Reading an antibody interface with a single-strand DNA-binding protein

The starting design is an antibody Fv that sits over a loop and its neighboring strands on a single-strand DNA-binding protein from Micrococcales. Both antibody chains meet the loop, while the heavy chain also reaches a helix and the light chain a separate stretch of strand. All structures and outcomes here are computed rather than measured, with each mutation judged by how a structure predictor rates the resulting interface.

Target: MSAPAPAEAPPDLNEVRLVGRVSGEPAERVLPSGDPIVTLRVVVRRKASTARRNAAPVDTIDVACFSATTRRRAAALTADTVVEVEGSLRRRFFRTAQGAASRYEVEAASVRRVKG

Starting design: VH: QVQLVQSGAEVKKPGASVKVSCKAFGYTFTLYSMHWVRQAPGQGLEWVGWILIKTGETNYAQKFQGRVTMTRDTSISTAYMELSRLRSDDTAVYYCARLDLVLPNSGIWGQGTMVTVSS VL: DIQMTQSPSSVSASVGDRVTIACRASESVYSYLNWYQQRPGKAPQLLIYAADNLESGVPSRFSGSGSGTDFTLTINSLQPEDFATYYCQQLGARPLTFGGGTKLEIK

Predicted complex (target, then binder):
Amino acid sequence: MSAPAPAEAPPDLNEVRLVGRVSGEPAERVLPSGDPIVTLRVVVRRKASTARRNAAPVDTIDVACFSATTRRRAAALTADTVVEVEGSLRRRFFRTAQGAASRYEVEAASVRRVKG
Amino acid sequence: QVQLVQSGAEVKKPGASVKVSCKAFGYTFTLYSMHWVRQAPGQGLEWVGWILIKTGETNYAQKFQGRVTMTRDTSISTAYMELSRLRSDDTAVYYCARLDLVLPNSGIWGQGTMVTVSS
Amino acid sequence: DIQMTQSPSSVSASVGDRVTIACRASESVYSYLNWYQQRPGKAPQLLIYAADNLESGVPSRFSGSGSGTDFTLTINSLQPEDFATYYCQQLGARPLTFGGGTKLEIK
Repeated sequence: MSAPAPAEAPPDLNEVRLVGRVSGEPAERVLPSGDPIVTLRVVVRRKASTARRNAAPVDTIDVACFSATTRRRAAALTADTVVEVEGSLRRRFFRTAQGAASRYEVEAASVRRVKG
Repeated sequence: QVQLVQSGAEVKKPGASVKVSCKAFGYTFTLYSMHWVRQAPGQGLEWVGWILIKTGETNYAQKFQGRVTMTRDTSISTAYMELSRLRSDDTAVYYCARLDLVLPNSGIWGQGTMVTVSS
Repeated sequence: DIQMTQSPSSVSASVGDRVTIACRASESVYSYLNWYQQRPGKAPQLLIYAADNLESGVPSRFSGSGSGTDFTLTINSLQPEDFATYYCQQLGARPLTFGGGTKLEIK
């Protein structure tokens, strides 16, 4: 018998797609666990709000790459490269000198250049 | 096939040093960290430290600070752990391992290297 | 250092039984916990990573649960090859400490 189909349940959904420009340089880092990661920041422009005075706000989104494939692709990027990132929004917990902390970042499932 | 192959057993006297090697096969060596873990006879697992292969950055458990040095040679895909000023309570099997917190297909361990310290 | 306490230290069970092994951290390690199986004379092997993710190739009778300080490894319907020693390891803070192990023996 083949494996049974997964039981039908309300699907949890955590999908993020970004297209934006790399801010600064990708950073190679090591977690306390020893896991190498590559992090980058992706600048995404917001649509202007008519309620706001002459603002052209952007969001700078932290992206973390854990897989060998996404780490390699991210590490090859340079500042101002236009990229598409697909992944999930994750809350990462860690310890600081001041105690426990957390931050939100996009955990990349894919990272690719978009013709700039 | 992904594997880690370690150097052979060593017998040392107290005060000596030992250097254990760990050669990686079947994956891109520089994309991962390497951990060293030891196990005294009949005892549990004890983390010694890790080395980030790409950069050579290391982190050691405090009890080994000053006595352990982890290095690697990327040209031959080999990691090393050297432990100095050996004592009888350093007698253990020493494992190299590729351990990942969040990645599947991790948890690759070498076969272990028995280091015996006796007078 | 974060202390990891496993219980029980040993358990005797029969093929087909369900076994639960507990691991408690002295401080929160969030979900940064791995489970390993070690057969006599062999190197450890990863079973579960990040608390509840089954490693590729590991039978589905193994499962992990928990977060923070309290974690559980469950083996449903024991098989002869499951008689081994099991270790947890926290990877949330250096040094990356292991639990003391749980020896699972055939009754």

Residues are numbered sequentially along each chain, not by an antibody scheme. Target P32, S33, G34 and D35 lie at the center of the site. Target A68, R71 and R72 belong to the helix, and R92 through R95 to the strand beside the light chain.

What happens with light A93W, which replaces a CDR-L3 alanine that only grazes target P32 and R95? Predicted affinity decreases relative to the starting design. The candidate cannot be placed reliably on the target, perhaps because there is too little room for tryptophan.

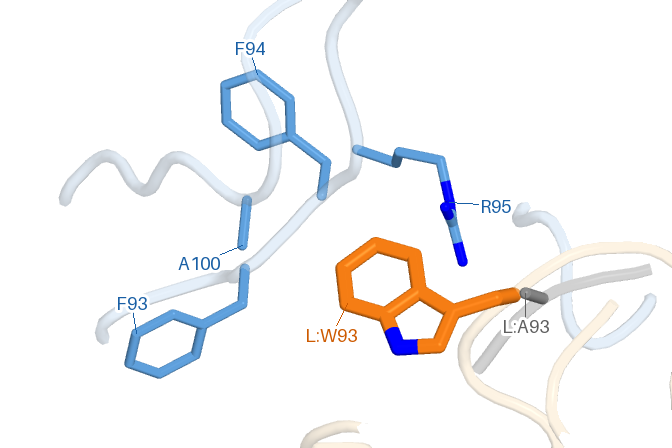
Light A93W is shown with target F93, F94, R95 and A100, with the old side chain in gray, the new one in orange and target residues in blue. Throughout, dashed lines are the polar contacts of just the one model drawn; the discussion ignores those that don't recur across predictions.

Heavy L101 in CDR-H3 rests against target S33 and hydrogen-bonds through its backbone to target D35. How does L101A fare? It is predicted to improve binding and becomes the current lead, on which the next mutation is made. Alanine keeps the backbone bond and gives up the contact with S33, which suggests that the main chain does the useful work here.

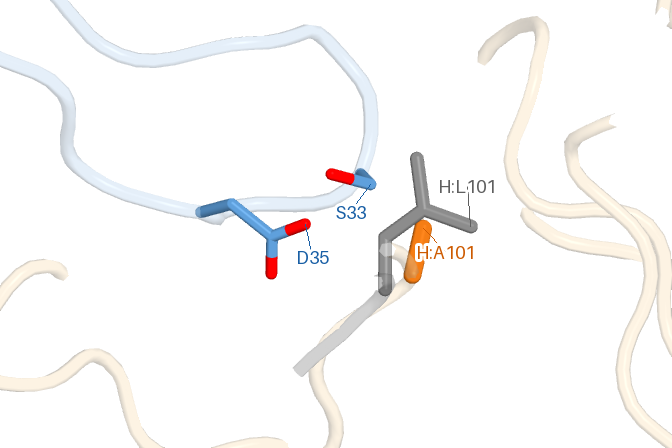
Heavy L101A is shown with target S33 and D35.

What does light G92P do in CDR-L3, where glycine makes only glancing contact with target P32? Predicted affinity falls sharply, and no dependable binding arrangement emerges. Proline restricts the backbone and removes its amide hydrogen, so it may forbid a loop shape that glycine allows.

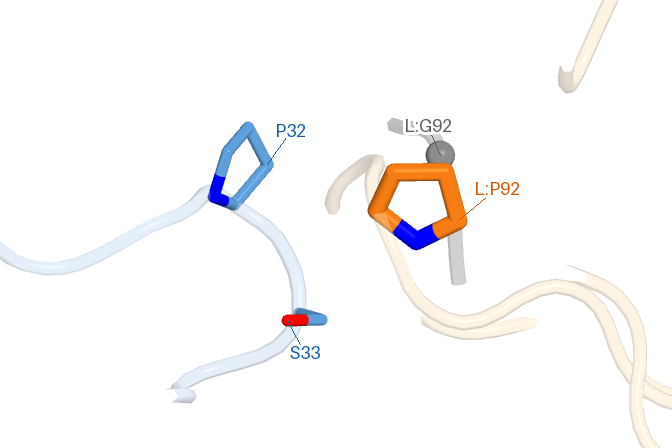
Light G92P is laid onto the earlier design's pose beside target P32 and S33.

Heavy H35 in CDR-H1 hydrogen-bonds to the backbone of target S33. What follows from H35Y? The mutation is computed to be strongly unfavorable, leaving the docking uncertain. Tyrosine is longer than histidine and probably cannot offer its polar group at the same spot.

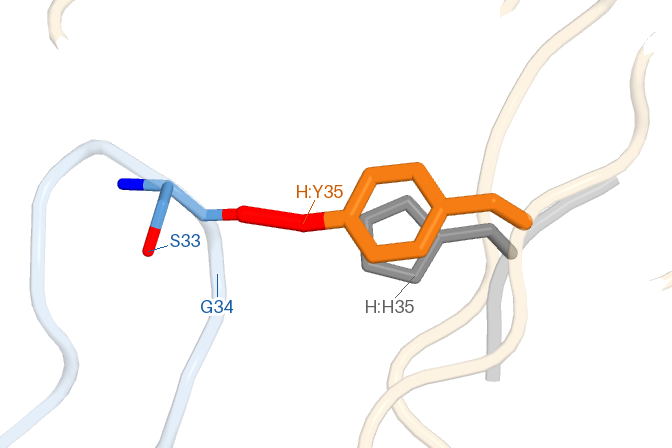
Heavy H35Y appears beside target S33 and G34.

How about heavy S33E, at a CDR-H1 serine that lies against target G34 and hydrogen-bonds to its backbone? This candidate underperforms the current lead in silico by a wide margin. Its placement is unresolved, but a long acidic side chain would plausibly crowd this close approach and repel nearby target D35.

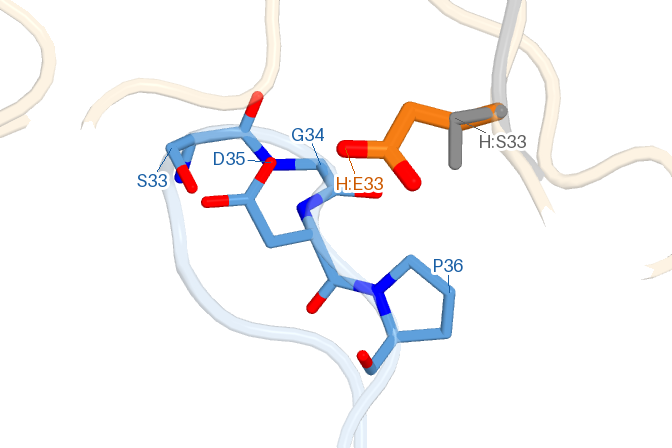
Heavy S33E is overlaid on the earlier design's pose with target S33, G34, D35 and P36.

Heavy Y32, also in CDR-H1, just brushes target P36, A68 and R71. What is the effect of Y32T? Predicted affinity decreases greatly, and the complex cannot be modelled with confidence. Such faint contacts do not explain the loss, though the aromatic ring may help support the antibody's own loop.

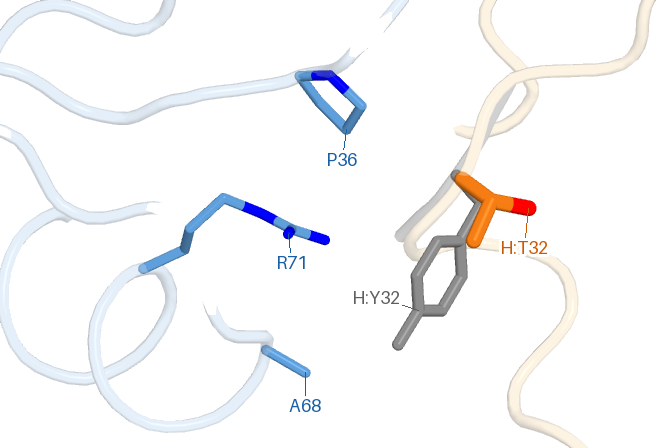
Heavy Y32T is drawn with target P36, A68 and R71.

In the current lead, light Y32 of CDR-L1 has only marginal contact with target R92 and F93. How does Y32E compare? It is predicted to impair binding. There is no trustworthy structure to show whether glutamate reaches the arginine, and the ring's shape may matter more here than a complementary charge.

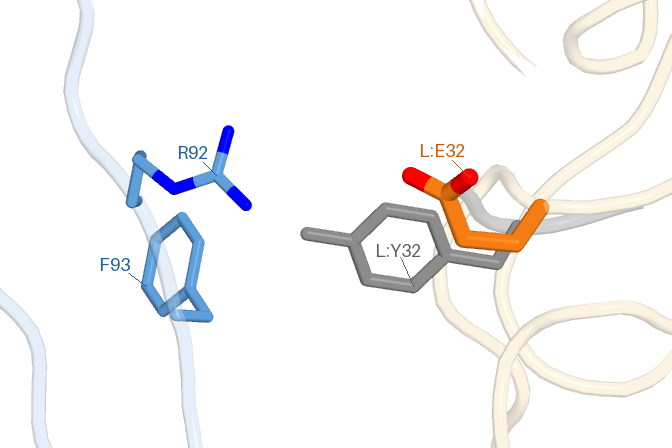
Light Y32E appears with target R92 and F93.

What comes of light L96F, where the CDR-L3 leucine nestles against target S33? Predicted affinity falls steeply, and the candidate finds no clear seat on the target. Both side chains are hydrophobic, so the likely difficulty is fitting a larger, rigid ring next to the target loop.

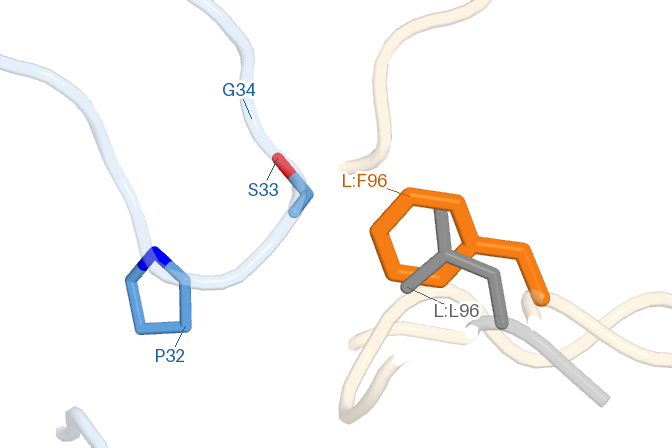
Light L96F is shown with target P32, S33 and G34.

Light E27 in CDR-L1 forms a salt bridge with target R95. Where does E27W leave the design? Predicted affinity is about unchanged, and the current lead keeps its glutamate. Tryptophan lies against R95 in place of the salt bridge. Aromatic rings can associate well with arginine, so one interaction may roughly repay the loss of the other.

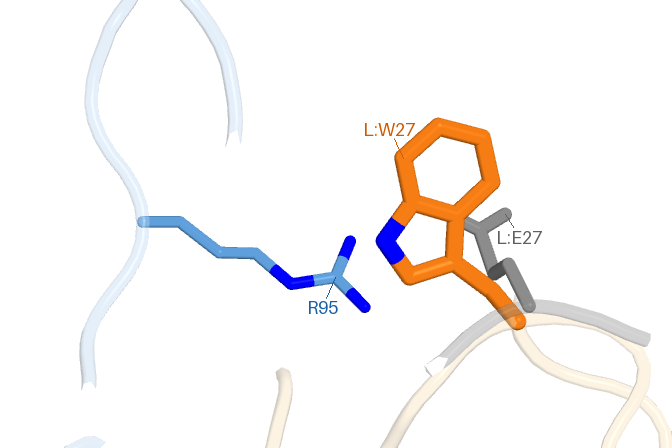
Light E27W is drawn beside target R95.

Next door, light S28 hydrogen-bonds through its backbone to the same target R95. What does S28D bring? It is computed to be highly unfavorable, with no reliable model of the complex. The contacts give no clear reason, since an acid near arginine looks reasonable, but aspartate might alter the local backbone shape.

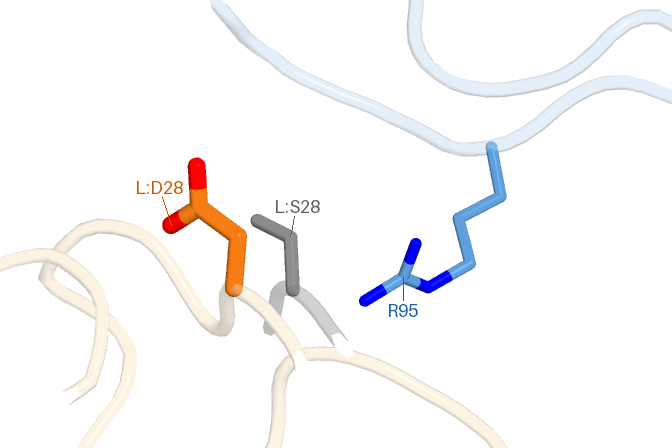
Light S28D is shown next to target R95.

How does the design respond to light R94W, at a CDR-L3 arginine that leans on target P32? Predicted affinity decreases markedly, and the binding geometry becomes uncertain. Although tryptophan often stacks well on proline, this spot may need arginine's flexibility or charge.

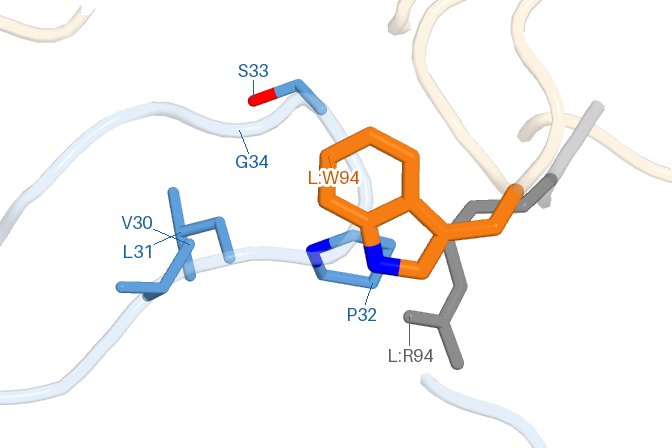
Light R94W appears with target V30, L31, P32, S33 and G34.

Heavy L31 in CDR-H1 faces the helix, where its backbone hydrogen-bonds to target R71. What is the result of L31D? Predicted affinity rises, and the mutation joins heavy L101A in the current lead. Aspartate retains the backbone bond, sits against target A68 and forms a salt bridge with target R72. An acid probably suits this positively charged surface better than leucine does.

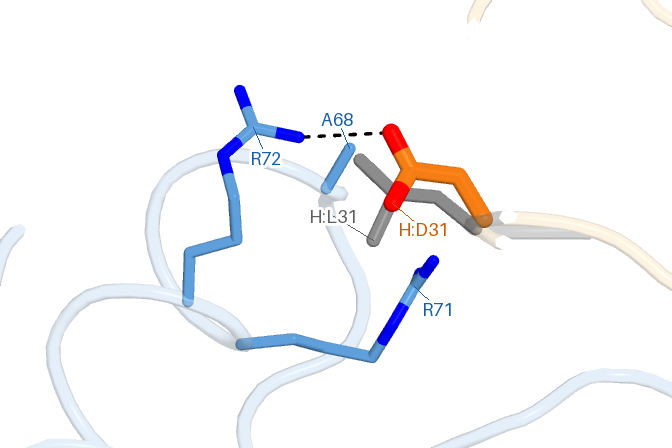
Heavy L31D is shown with target A68, R71 and R72.

What about light L91G, which removes a CDR-L3 side chain in contact with target S33? The candidate underperforms badly in silico and has no well-defined position on the target. Glycine both takes away packing and loosens the backbone, and either could unsettle the surface that holds the target loop.

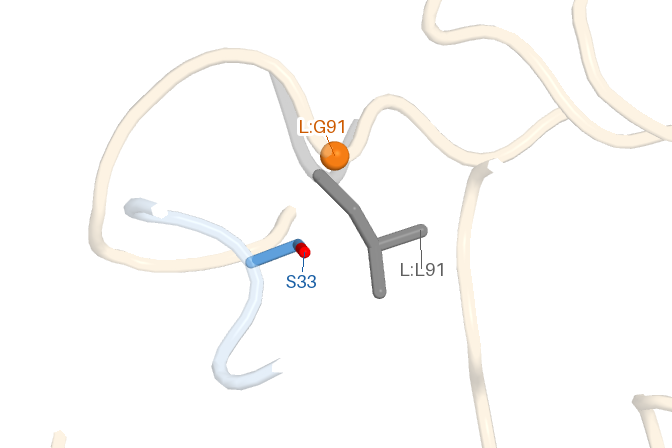
Light L91G is drawn with target S33.

Heavy D31 now touches target A68, bonds through its backbone to R71 and pairs with the charge of R72. How does D31I fare? It is predicted to impair binding severely, so aspartate stays. No convincing complex results. Isoleucine cannot form the salt bridge, but neither could the original leucine, so branching close to the backbone may be an added burden.

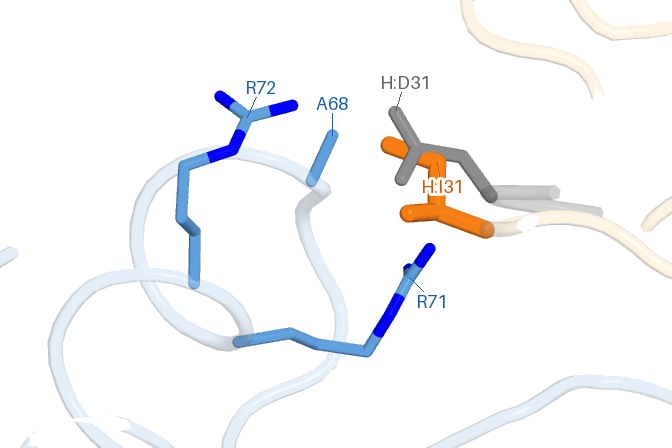
Heavy D31I appears beside target A68, R71 and R72.

Heavy W50 in CDR-H2 spans target V30, S33 and G34 and hydrogen-bonds to the backbone of target P32. What does W50L do? Predicted affinity falls. Leucine merely skims S33 and G34, and heavy L52 loses its contact with target P36, although light R94 gains a hydrogen bond to the P32 backbone. That gain apparently does not replace tryptophan's broad surface and its own hydrogen bond.

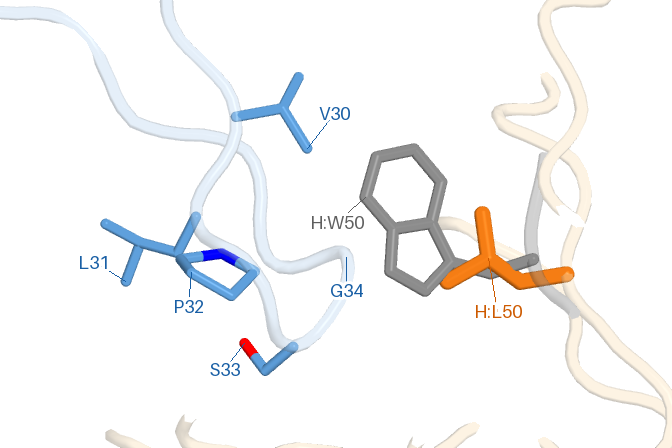
Heavy W50L is shown with target V30, L31, P32, S33 and G34.

What follows from heavy L52Q, where the CDR-H2 leucine lies across target V30 and P36? The mutation is computed to be very unfavorable. Glutamine still meets V30 but no longer sits against P36, and its polar amide is probably a poor match for this nonpolar patch.

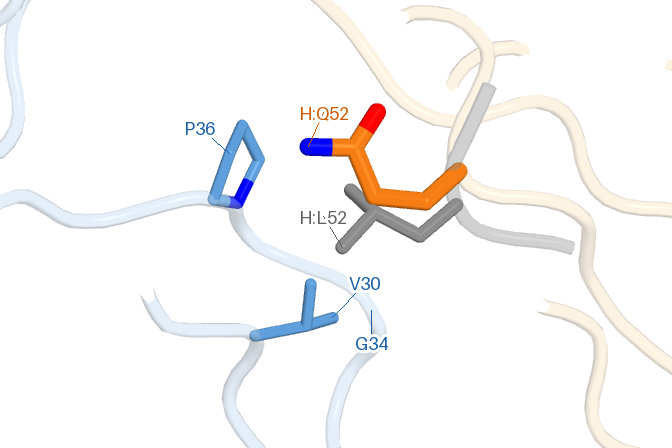
Heavy L52Q is drawn with target V30, G34 and P36.

Heavy D100 in CDR-H3 lies against target D35, with the two acidic groups close together. What happens with D100S? Predicted affinity increases greatly, and this candidate becomes the current lead. Serine hydrogen-bonds to D35, and heavy V102 now contacts that residue too. The likely reason is that a small neutral donor turns charge repulsion into an attractive interaction.

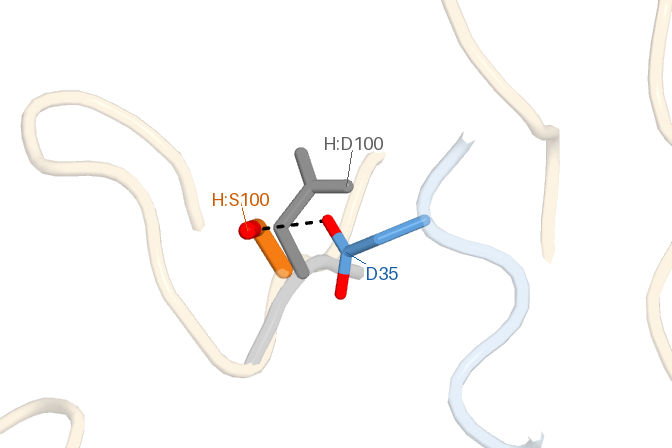
Heavy D100S appears beside target D35.

The best design overall carries heavy L31D, D100S and L101A, with the light chain unchanged. It far outperforms the starting design in silico, and its interface is predicted with confidence.

Final design: VH: QVQLVQSGAEVKKPGASVKVSCKAFGYTFTDYSMHWVRQAPGQGLEWVGWILIKTGETNYAQKFQGRVTMTRDTSISTAYMELSRLRSDDTAVYYCARLSAVLPNSGIWGQGTMVTVSS VL: DIQMTQSPSSVSASVGDRVTIACRASESVYSYLNWYQQRPGKAPQLLIYAADNLESGVPSRFSGSGSGTDFTLTINSLQPEDFATYYCQQLGARPLTFGGGTKLEIK

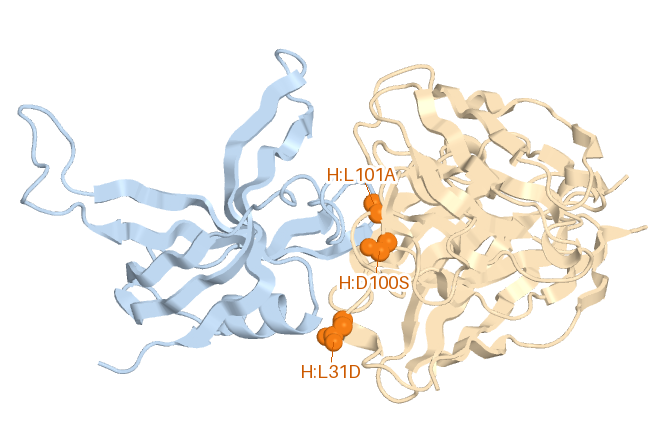
The whole final complex is shown with the target in pale blue, the binder in pale orange and the side chains that differ from the start as orange spheres.

The predictions favor a binder that fits closely around target P32, S33 and G34. Heavy S33, H35 and W50 hydrogen-bond to that backbone, while light L91, R94 and L96 enclose it with their side chains. Serine and histidine are preferred to the larger residues tried at heavy 33 and 35, and a broad aromatic donor is preferred at heavy 50. Beside them, heavy 52 does better with a hydrophobic side chain over target V30 and P36.

Around target D35, the predictions favor a small neutral hydrogen-bond donor at heavy 100 and a small residue at heavy 101. At the helix, they favor an acid at heavy 31 to pair with target R72. Light 27 accepts either glutamate or tryptophan against target R95. The final model also pairs heavy K54 with target E28, heavy V102 and L103 with target F66, and light Y30 with target F93, though no candidate tests those positions.

The same predictions argue against acids near target D35, extra bulk at light 93 or 96, and glycine, proline and tryptophan at light 91, 92 and 94 respectively. They also favor keeping light S28 and the tyrosines at heavy 32 and light 32, where predicted affinity falls on replacement even though the side chains make little direct contact with the target.